# Reading a nanobody interface, mutation by mutation

The target was a CENP-V/GFA domain-containing protein from Dothideomycetes.

Target sequence: MSTYKGVCHCKHHQWEVTLNDEQSKHILCHCDTCKILGGGAFTMNQIIPKSALKITQGGEPSKYTYKGDSGNSVDCYYCPHCTTHIYHHQQVMGPDTIILRTSLLPEGRKNFDVGAEIYGKDKMKWEKEVAHTFDVLPPQ

Starting nanobody sequence: QLQLVESGGGLVQAGGSMRLSCAASRNIKTYTMGWHRQAPGKQRELVAKIEYRKIKYADSVKGRFTISRDNTKNTVYLQMNSLKVEDTAVYYCAAFDYVWQVYYWGQGTQVTVSS

Modelled complex:
């Protein structure tokens, strides 16, 4: 288990996350929603227990809620001062699981490998495969 | 559920060779596949794994063991050469899913290396 620090662009929100070795990797999500919300070709994420994340400065982030393809809610948590998207919670994954933006961990940006790519059906044609790529999600 | 079944274990003399096989109940292309072992009184340890396009070996087996996979047969192999008594253990096949963080384990196969 390793503890990583995270910080938003303006540094108002700061957090710590505790990850095991297998979680200390990026999952790249290529879905259209990630492109729209993130402004890039993909987002870099990890699926973790909510209890692994501790906000250490800035208090509770602001929330933006939308309905996913299934009609269930997705709550996006962001810094209202700099718009940095910190994590999101999908109702379909239950109350105790979150999806953390691992690109906001300085150690993640510098040293994390890619463990998987999801929503590969939406990858841009100029992107190369860098890990096992799933059209949507692997089977549960 | 993904199911894994090991075979090929048994008794072998030191310096000998043995090949383990792991048959999977479904496609294994997207899993990290590997072999772990547990010697008596010790904790289970990684022996070898195939992670995407990378292969990793424990230092104690480098140069002697080779992991390979045949995705058309949904099978993973461990070729063990120049076997030593300290290689005696139960060998387990493993599959790991990075997205859901789930391990699947086989039942294990005993490898005994006699001097």
């Amino acid at each position: 288990m390793s503890t990583y620090k995270g910080v938003c662009h303006c540094k108002h929100h700061q957090w710590e996350v505790t990850l095991n070795d297998e979680q200390s990797k990026h999952i790249l999500c290529h879905c259209d929603t990630c492109k729209i919300l993130g402004g890039g070709a993909f987002t870099m994420n990890q699926i973790i227990p909510k209890s692994a994340l501790k906000i250490t400065q800035g208090g509770e982030p602001s929330k933006y809620t939308y309905k996913g393809d299934s009609g269930n809610s997705v709550d996006c948590y962001y810094c209202p001062h700099c718009t940095t998207h910190i994590y999101h919670h999908q109702q379909v994954m239950g109350p105790d699981t979150i999806i953390l933006r691992t690109s906001l961990l300085p150690e993640g940006r510098k040293n994390f490998d890619v463990g998987a790519e999801i929503y590969g059906k939406d990858k841009m044609k100029w992107e190369k495969e860098v890990a096992h790529t799933f059209d949507v999600l692997p089977p549960q | 559920q993904l199911q894994l079944v090991e075979s090929g274990g048994g008794l072998v003399q030191a310096g000998g060779s043995m090949r383990l096989s792991c048959a999977a109940s479904r496609n294994i292309k997207t899993y990290t596949m590997g072999w772990h072992r547990q010697a008596p009184g010790k904790q289970r340890e990684l022996v070898a794994k195939i992670e995407y396009r990378k292969i990793k070996y424990a230092d104690s087996v480098k140069g002697r063991f080779t992991i390979s996979r045949d995705n058309t047969k949904n099978t993973v192999y461990l070729q063990m050469n120049s076997l030593k008594v300290e290689d005696t253990a139960v060998y387990y096949c493993a599959a790991f899913d990075y997205v859901w963080q789930v391990y699947y384990w086989g039942q294990g196969t005993q490898v005994t290396v006699s001097s």

All structures and outcomes here were computed predictions; binding was never measured.

## CDR3 and its neighbouring loops

The first mutant combined T32D in the binder's CDR1 with Y98P in CDR3 (numbering is sequential along each chain). It was predicted to bind far more tightly than the starting design. T32 had lacked a stable partner, whereas D32 hydrogen-bonded to target H132. Y98 had hydrogen-bonded to target E22 and K25 and rested against G115; proline gave up those contacts and lay against target A116. Binder V99 also gained contact with target I118, and binder W100 with target I47, while binder T30 lost target H132.

Proline restricts the backbone and may have settled CDR3 against these hydrophobic strand residues, but the effects of the two mutations could not be separated. Both were carried forward into the baseline, the best design so far.

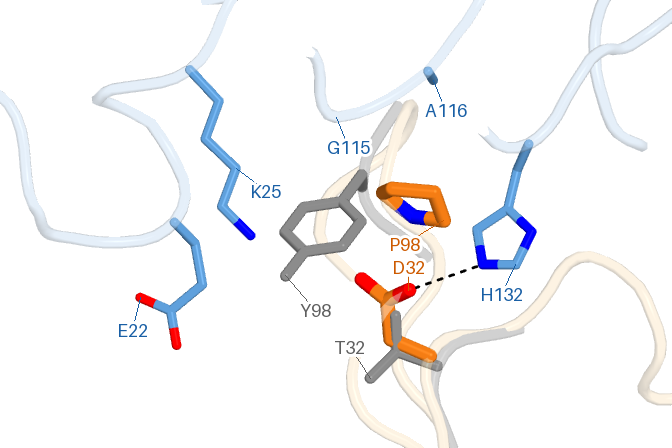
Y98P and T32D, with old side chains in gray, new ones in orange, and target E22, K25, G115, A116 and H132 in blue. Here and below, any dashes link polar atoms that lie close in one sampled model; only those that persist from model to model count as bonds in the text.

The next mutation, D97Q in CDR3, appeared to help predicted binding. Glutamine lay against target P138 just as aspartate had, and binder W100 gained a hydrogen bond to the backbone of target P139. Removing a charge beside a nonpolar proline ring may have lowered the cost of shedding water there. D97Q joined T32D and Y98P in the baseline.

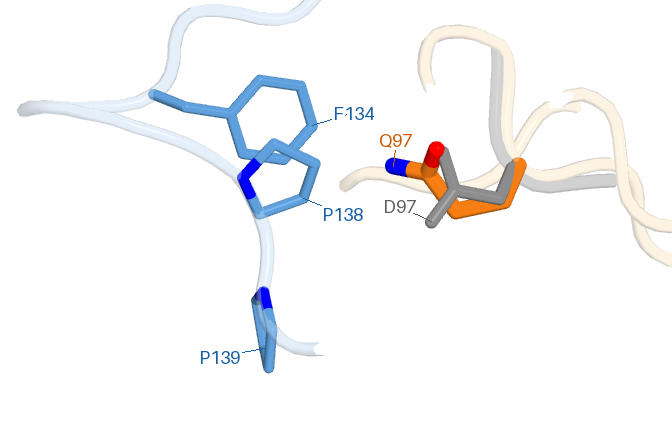
D97Q with target F134, P138 and P139.

With Q101L in CDR3, the binder was expected to hold the target about as well as the baseline did. Glutamine had hydrogen-bonded to target Q23, Q46 and the backbone of I47. Leucine's side chain could form none of these bonds and leaned on target E22 instead. Interface hydrogen bonds replace bonds to water, so their net worth may have been small, or the new packing may have compensated. The mutation was not kept.

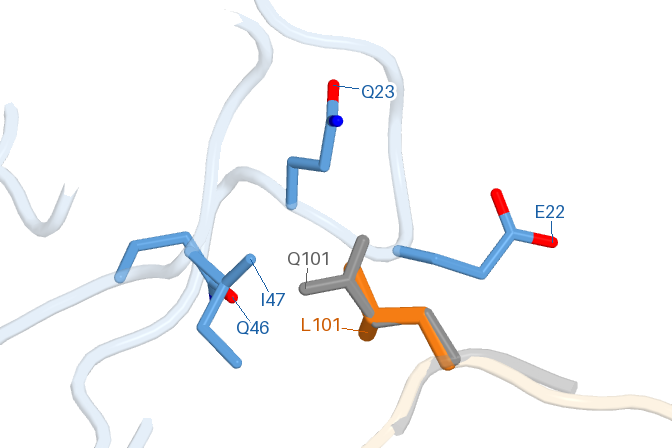
Q101L with target E22, Q23, Q46 and I47.

## Around target K25, H132 and the C-terminal tail

The mutant pairing D32R with E51D in CDR2 was predicted to bind far less tightly than the baseline. Arginine traded the hydrogen bond to target H132 for a salt bridge with target E22, but brought its positive charge near target K25. Meanwhile, shortening binder E51 by one carbon removed its salt bridge to that same lysine, and binder K54 lost its bridge to target D113. The new charge pair apparently could not repay the disruption around it, and both mutations were dropped.

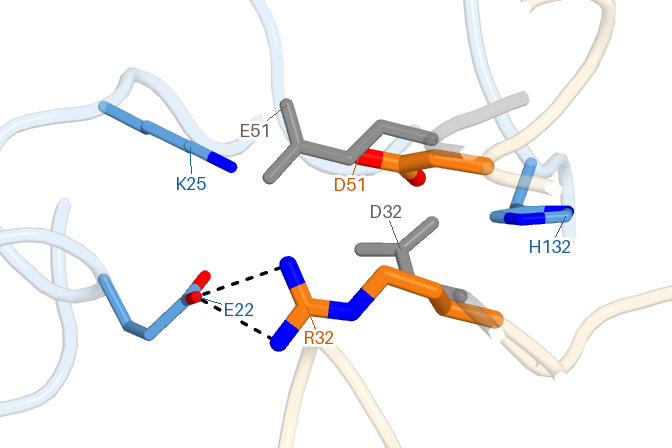
D32R and E51D with target E22, K25 and H132.

T30S in CDR1 together with W100M in CDR3 seemed to hurt modelled binding. Serine preserved threonine's contact with target F134. The tryptophan had lain against target I47, L137, P138 and Q140 and hydrogen-bonded to the backbone of P138 and P139, whereas methionine found no lasting partner. Binder Q101 also lost its hydrogen bonds. The contacts pointed to position 100, although this pair alone could not establish that. The baseline stood.

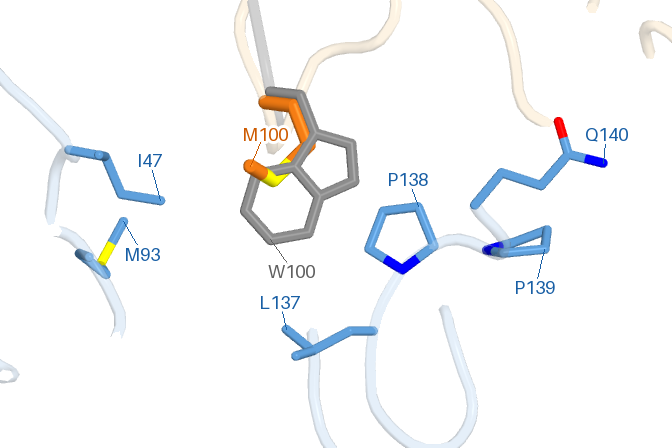
W100M with target I47, M93 and L137 through Q140.

With D32R and the CDR3 mutation F96Y in place, computed binding was weaker. Tyrosine rested on target E22 as phenylalanine had, and R32 again bridged to E22 while sitting near target K25. Binder Y31 and Y104 reached target Q140, but binder Y52 lost its contact with target V130 and its backbone hydrogen bond to H132. Binder E51, though unmutated, lost its salt bridge to target K25, suggesting that arginine disturbed its neighbours. Neither mutation was retained.

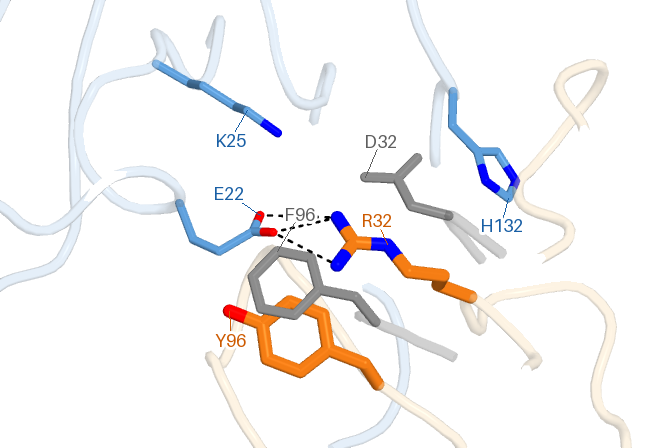
D32R and F96Y with target E22, K25 and H132.

The K29R mutant, in CDR1, was predicted to bind about as well as the baseline. Lysine had only grazed target H132, and R29 made a backbone hydrogen bond with it. The charge was conserved and the added bond brought no evident advantage, so K29 stayed.

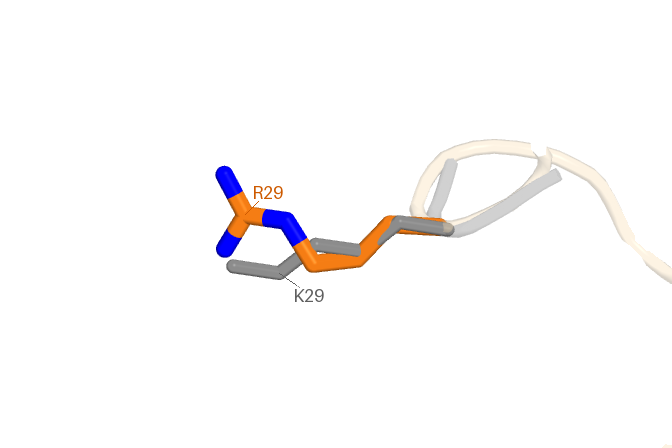
K29R, with no target residue near enough to be drawn.

Combining D32Y with W100Q appeared to damage predicted binding severely. Y32 lay against target H132 instead of hydrogen-bonding to it, and bonded to the backbone of target G115. Q100 merely brushed the target's tail at P138 to Q140, probably because a flexible amide could not replace a broad indole ring. Binder Y52 also lost its backbone bond to target H132. Either mutation could have contributed, and both were discarded.

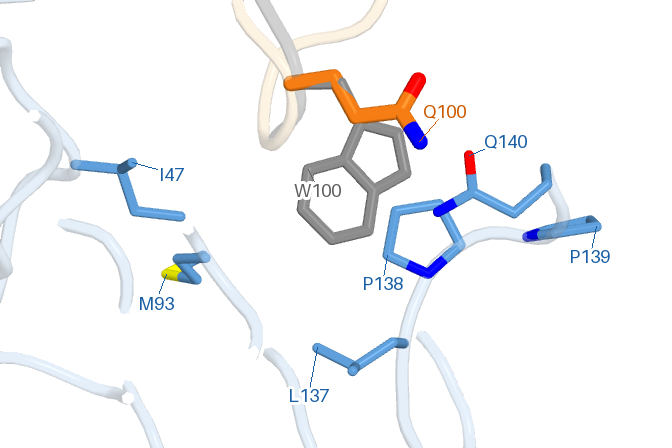
W100Q with target I47, M93 and L137 through Q140.

## The target's 129–132 loop and hydrophobic patch

With Y52M in CDR2 and Y103H in CDR3, the binder was expected to bind less well. Y52 had stretched along target E129, V130, A131 and H132, with a hydrogen bond at each end. Methionine kept only the packing against A131 and H132. Binder H103 preserved tyrosine's hydrogen bond to target E22 but not its packing. Binder D32 also lost its bond to target H132, and binder P98 left target A116. Both replacements seemed to cover the target less fully, and neither was kept.

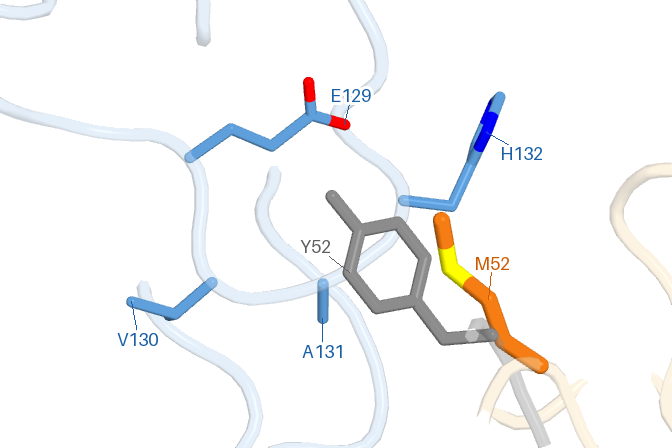
Y52M with target E129, V130, A131 and H132.

The V99W mutant, in CDR3, was predicted to bind less tightly than the baseline. Valine had fitted against target I118, F134 and P138. Tryptophan lost F134 but reached further, to target I27, I47, M93 and L137, while the neighbouring binder W100 lost target L137 and P138. The two large rings probably competed for one surface, so a gain at one position became a loss next door. V99 remained.

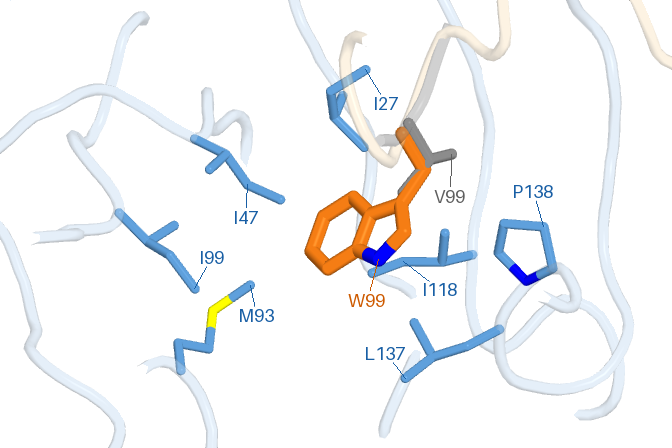
V99W with target I27, I47, M93, I99, I118, L137 and P138.

Y31F in CDR1 together with Y52P seemed to weaken computed binding. Y31 had only skimmed target H132, and phenylalanine had no consistent contact. Proline lost everything Y52 had done along the target's 129–132 loop, as might follow from removing both an aromatic ring and a backbone NH. Binder D32 and P98 again lost their respective contacts with target H132 and A116. The pair was set aside.

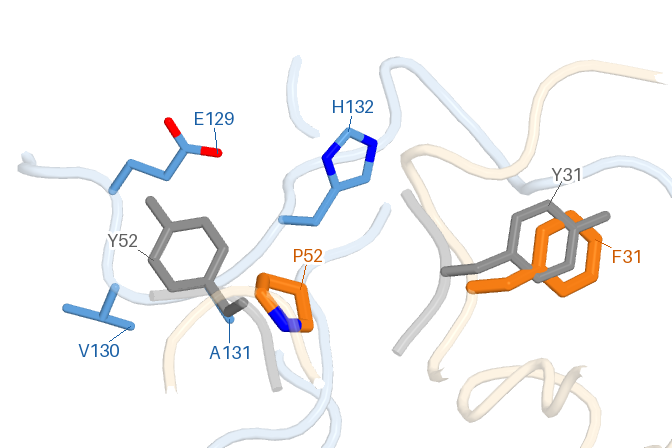
Y52P and Y31F with target E129, V130, A131 and H132.

With W100M alone, modelled binding was weaker than in the baseline. Methionine scarcely reached target Q140 and reproduced none of tryptophan's packing or hydrogen bonds. This showed that W100M could cause a decline without T30S. Hydrophobicity alone seemed insufficient: the proline-containing tail probably suited a flat ring with a hydrogen-bond donor. W100 was retained.

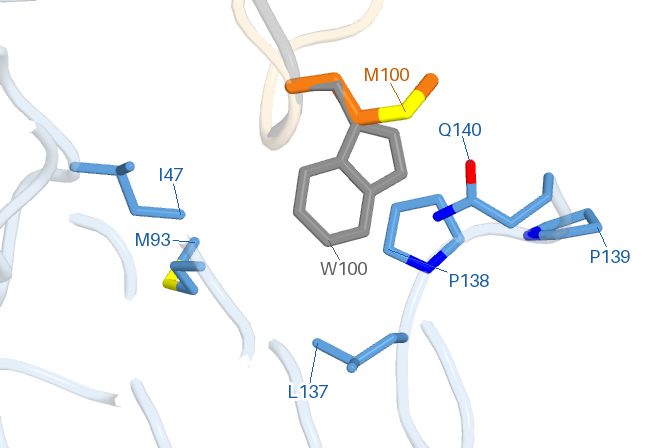
W100M with target I47, M93, L137, P138, P139 and Q140.

## CDR1 and CDR2 beside target H132

The single Y31F mutant was predicted to bind about as tightly as the baseline. Both rings made only glancing contact with target H132, so the hydroxyl appeared dispensable. This made Y52P the likelier cause of the earlier pair's decline. The baseline did not change.

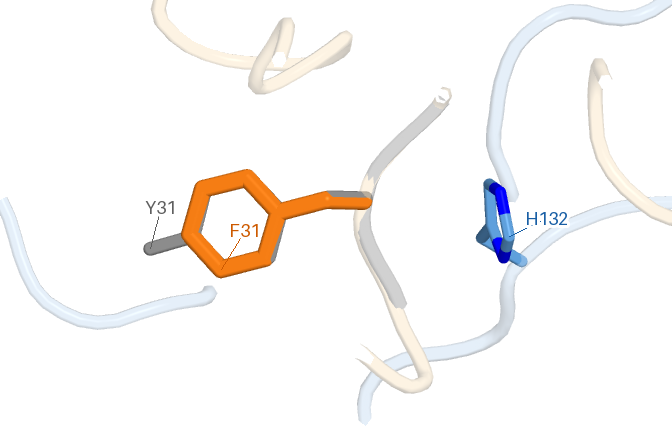
Y31F with target H132.

Y52R appeared to hurt predicted binding. Arginine formed a salt bridge with target E129 and touched A131, but gave up tyrosine's contacts with V130 and H132. Binder D32 lost its bond to target H132, and binder P98 shifted from target A116 to G115. A complementary charge at one end of the loop was apparently worth less than a ring lying along it, and Y52 stayed.

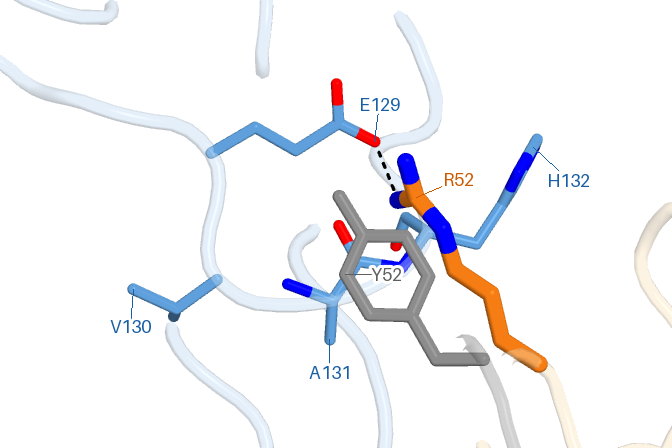
Y52R with target E129, V130, A131 and H132.

With D32R by itself, the binder was expected to bind more weakly. Arginine once more exchanged the bond to target H132 for a bridge to E22, close to target K25. Binder E51 lost its salt bridge and binder Y52 lost part of its hold, despite new CDR1 contacts with the target's tail. The mutation was not kept. By comparison, F96Y seemed to have added little to this harm, whereas E51D had probably deepened it.

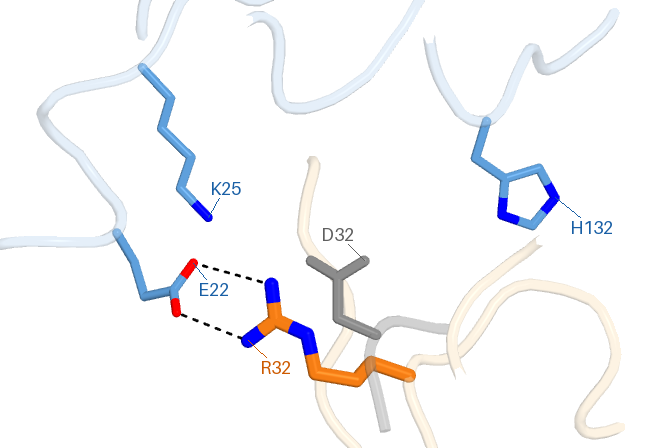
D32R with target E22, K25 and H132.

The mutant carrying D32E and V99W was predicted to bind far less tightly than the baseline. Glutamate formed a salt bridge with target K25 in place of the bond to H132, and W99 again took target L137 and P138 from binder W100. Like charges also approached each other: binder K49 and target K25, and binder E51 and target D113. The decline exceeded that of V99W alone, suggesting that length mattered at position 32 even with the charge preserved. Both mutations were dropped.

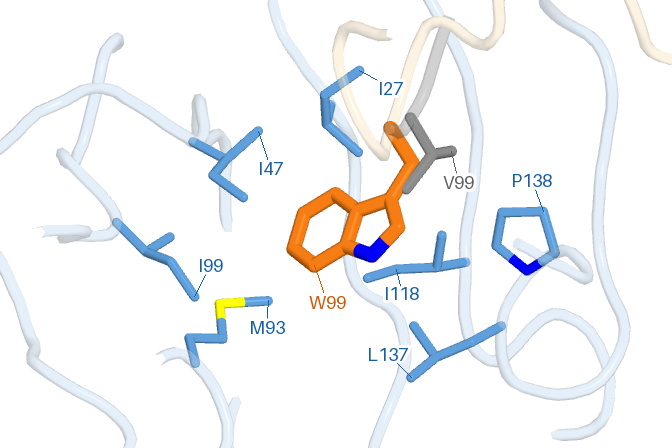
V99W with target I27, I47, M93, I99, I118, L137 and P138.

Y31V combined with K54S in CDR2 seemed to reduce computed binding. Valine, like tyrosine, hardly met target H132, while serine lost lysine's salt bridge to target D113. Binder Y52 also lost its backbone bond to target H132. The missing bridge was a plausible cause, though removal of the ring at position 31 was never tested alone. The baseline was kept.

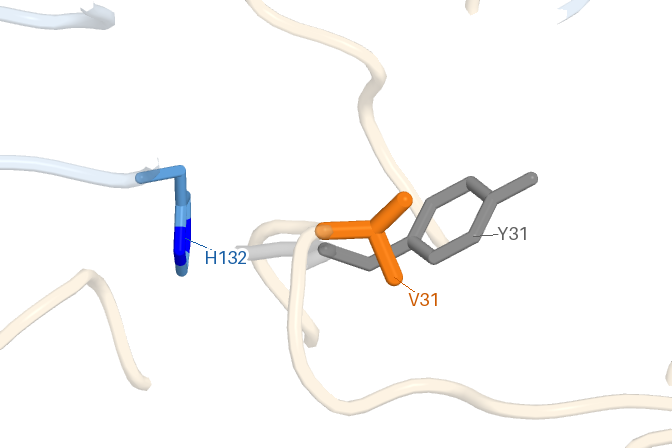
Y31V with target H132.

With Y52D in place, predicted binding was weaker. Aspartate touched and hydrogen-bonded to target H132 but left E129, V130 and A131 uncovered. Binder D32 and P98 lost their usual contacts, as in every mutant that replaced Y52, suggesting that the tyrosine helped position the other loops. The mutation was discarded.

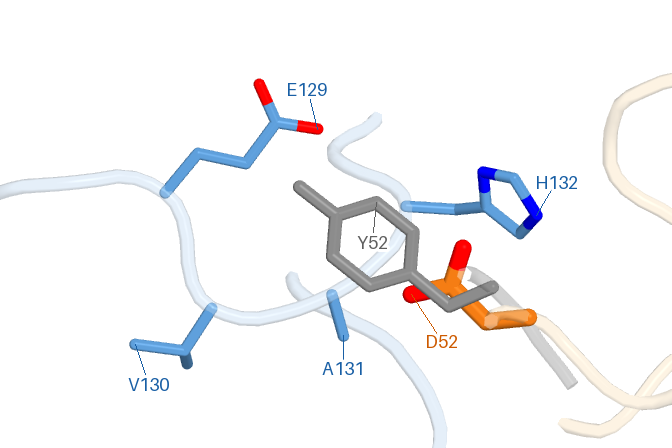
Y52D with target E129, V130, A131 and H132.

## The whole interface

The best design carried T32D, D97Q and Y98P. It was predicted to bind far better than the starting nanobody, and its interface was modelled with confidence.

Final sequence: QLQLVESGGGLVQAGGSMRLSCAASRNIKTYDMGWHRQAPGKQRELVAKIEYRKIKYADSVKGRFTISRDNTKNTVYLQMNSLKVEDTAVYYCAAFQPVWQVYYWGQGTQVTVSS

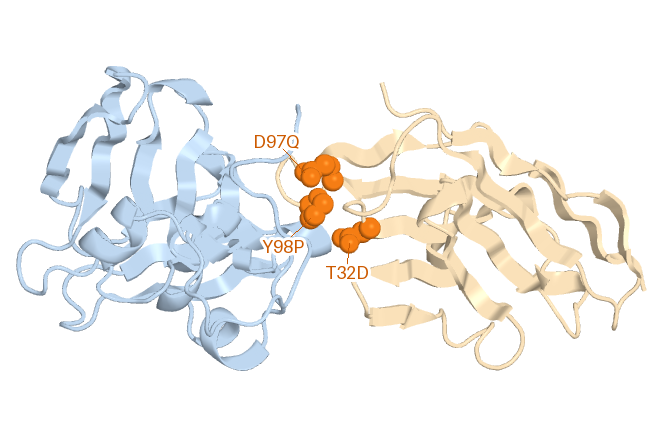
The final complex, with the target in pale blue, the binder in pale orange and the side chains that differ from the start as orange spheres.

The predictions favored two aromatic anchors on the binder: Y52 along the target's 129–132 loop, and W100 against target I47 and the C-terminal tail. In the rest of CDR3 they favored neutral Q97 beside target P138 and a compact hydrophobic V99 that left room for W100. They also favored the pairing of rigid P98 against target A116 with short, acidic D32 beside target H132. Binder E51 and K54 supplied charges complementary to target K25 and D113 and appeared worth preserving, although neither was mutated alone.

Binder positions 29, 31 and 101 tolerated arginine, phenylalanine and leucine, respectively, without gain. The changes to avoid, according to the predictions, were replacing either aromatic anchor, crowding position 99 with a large ring, and putting a longer or positively charged side chain at position 32.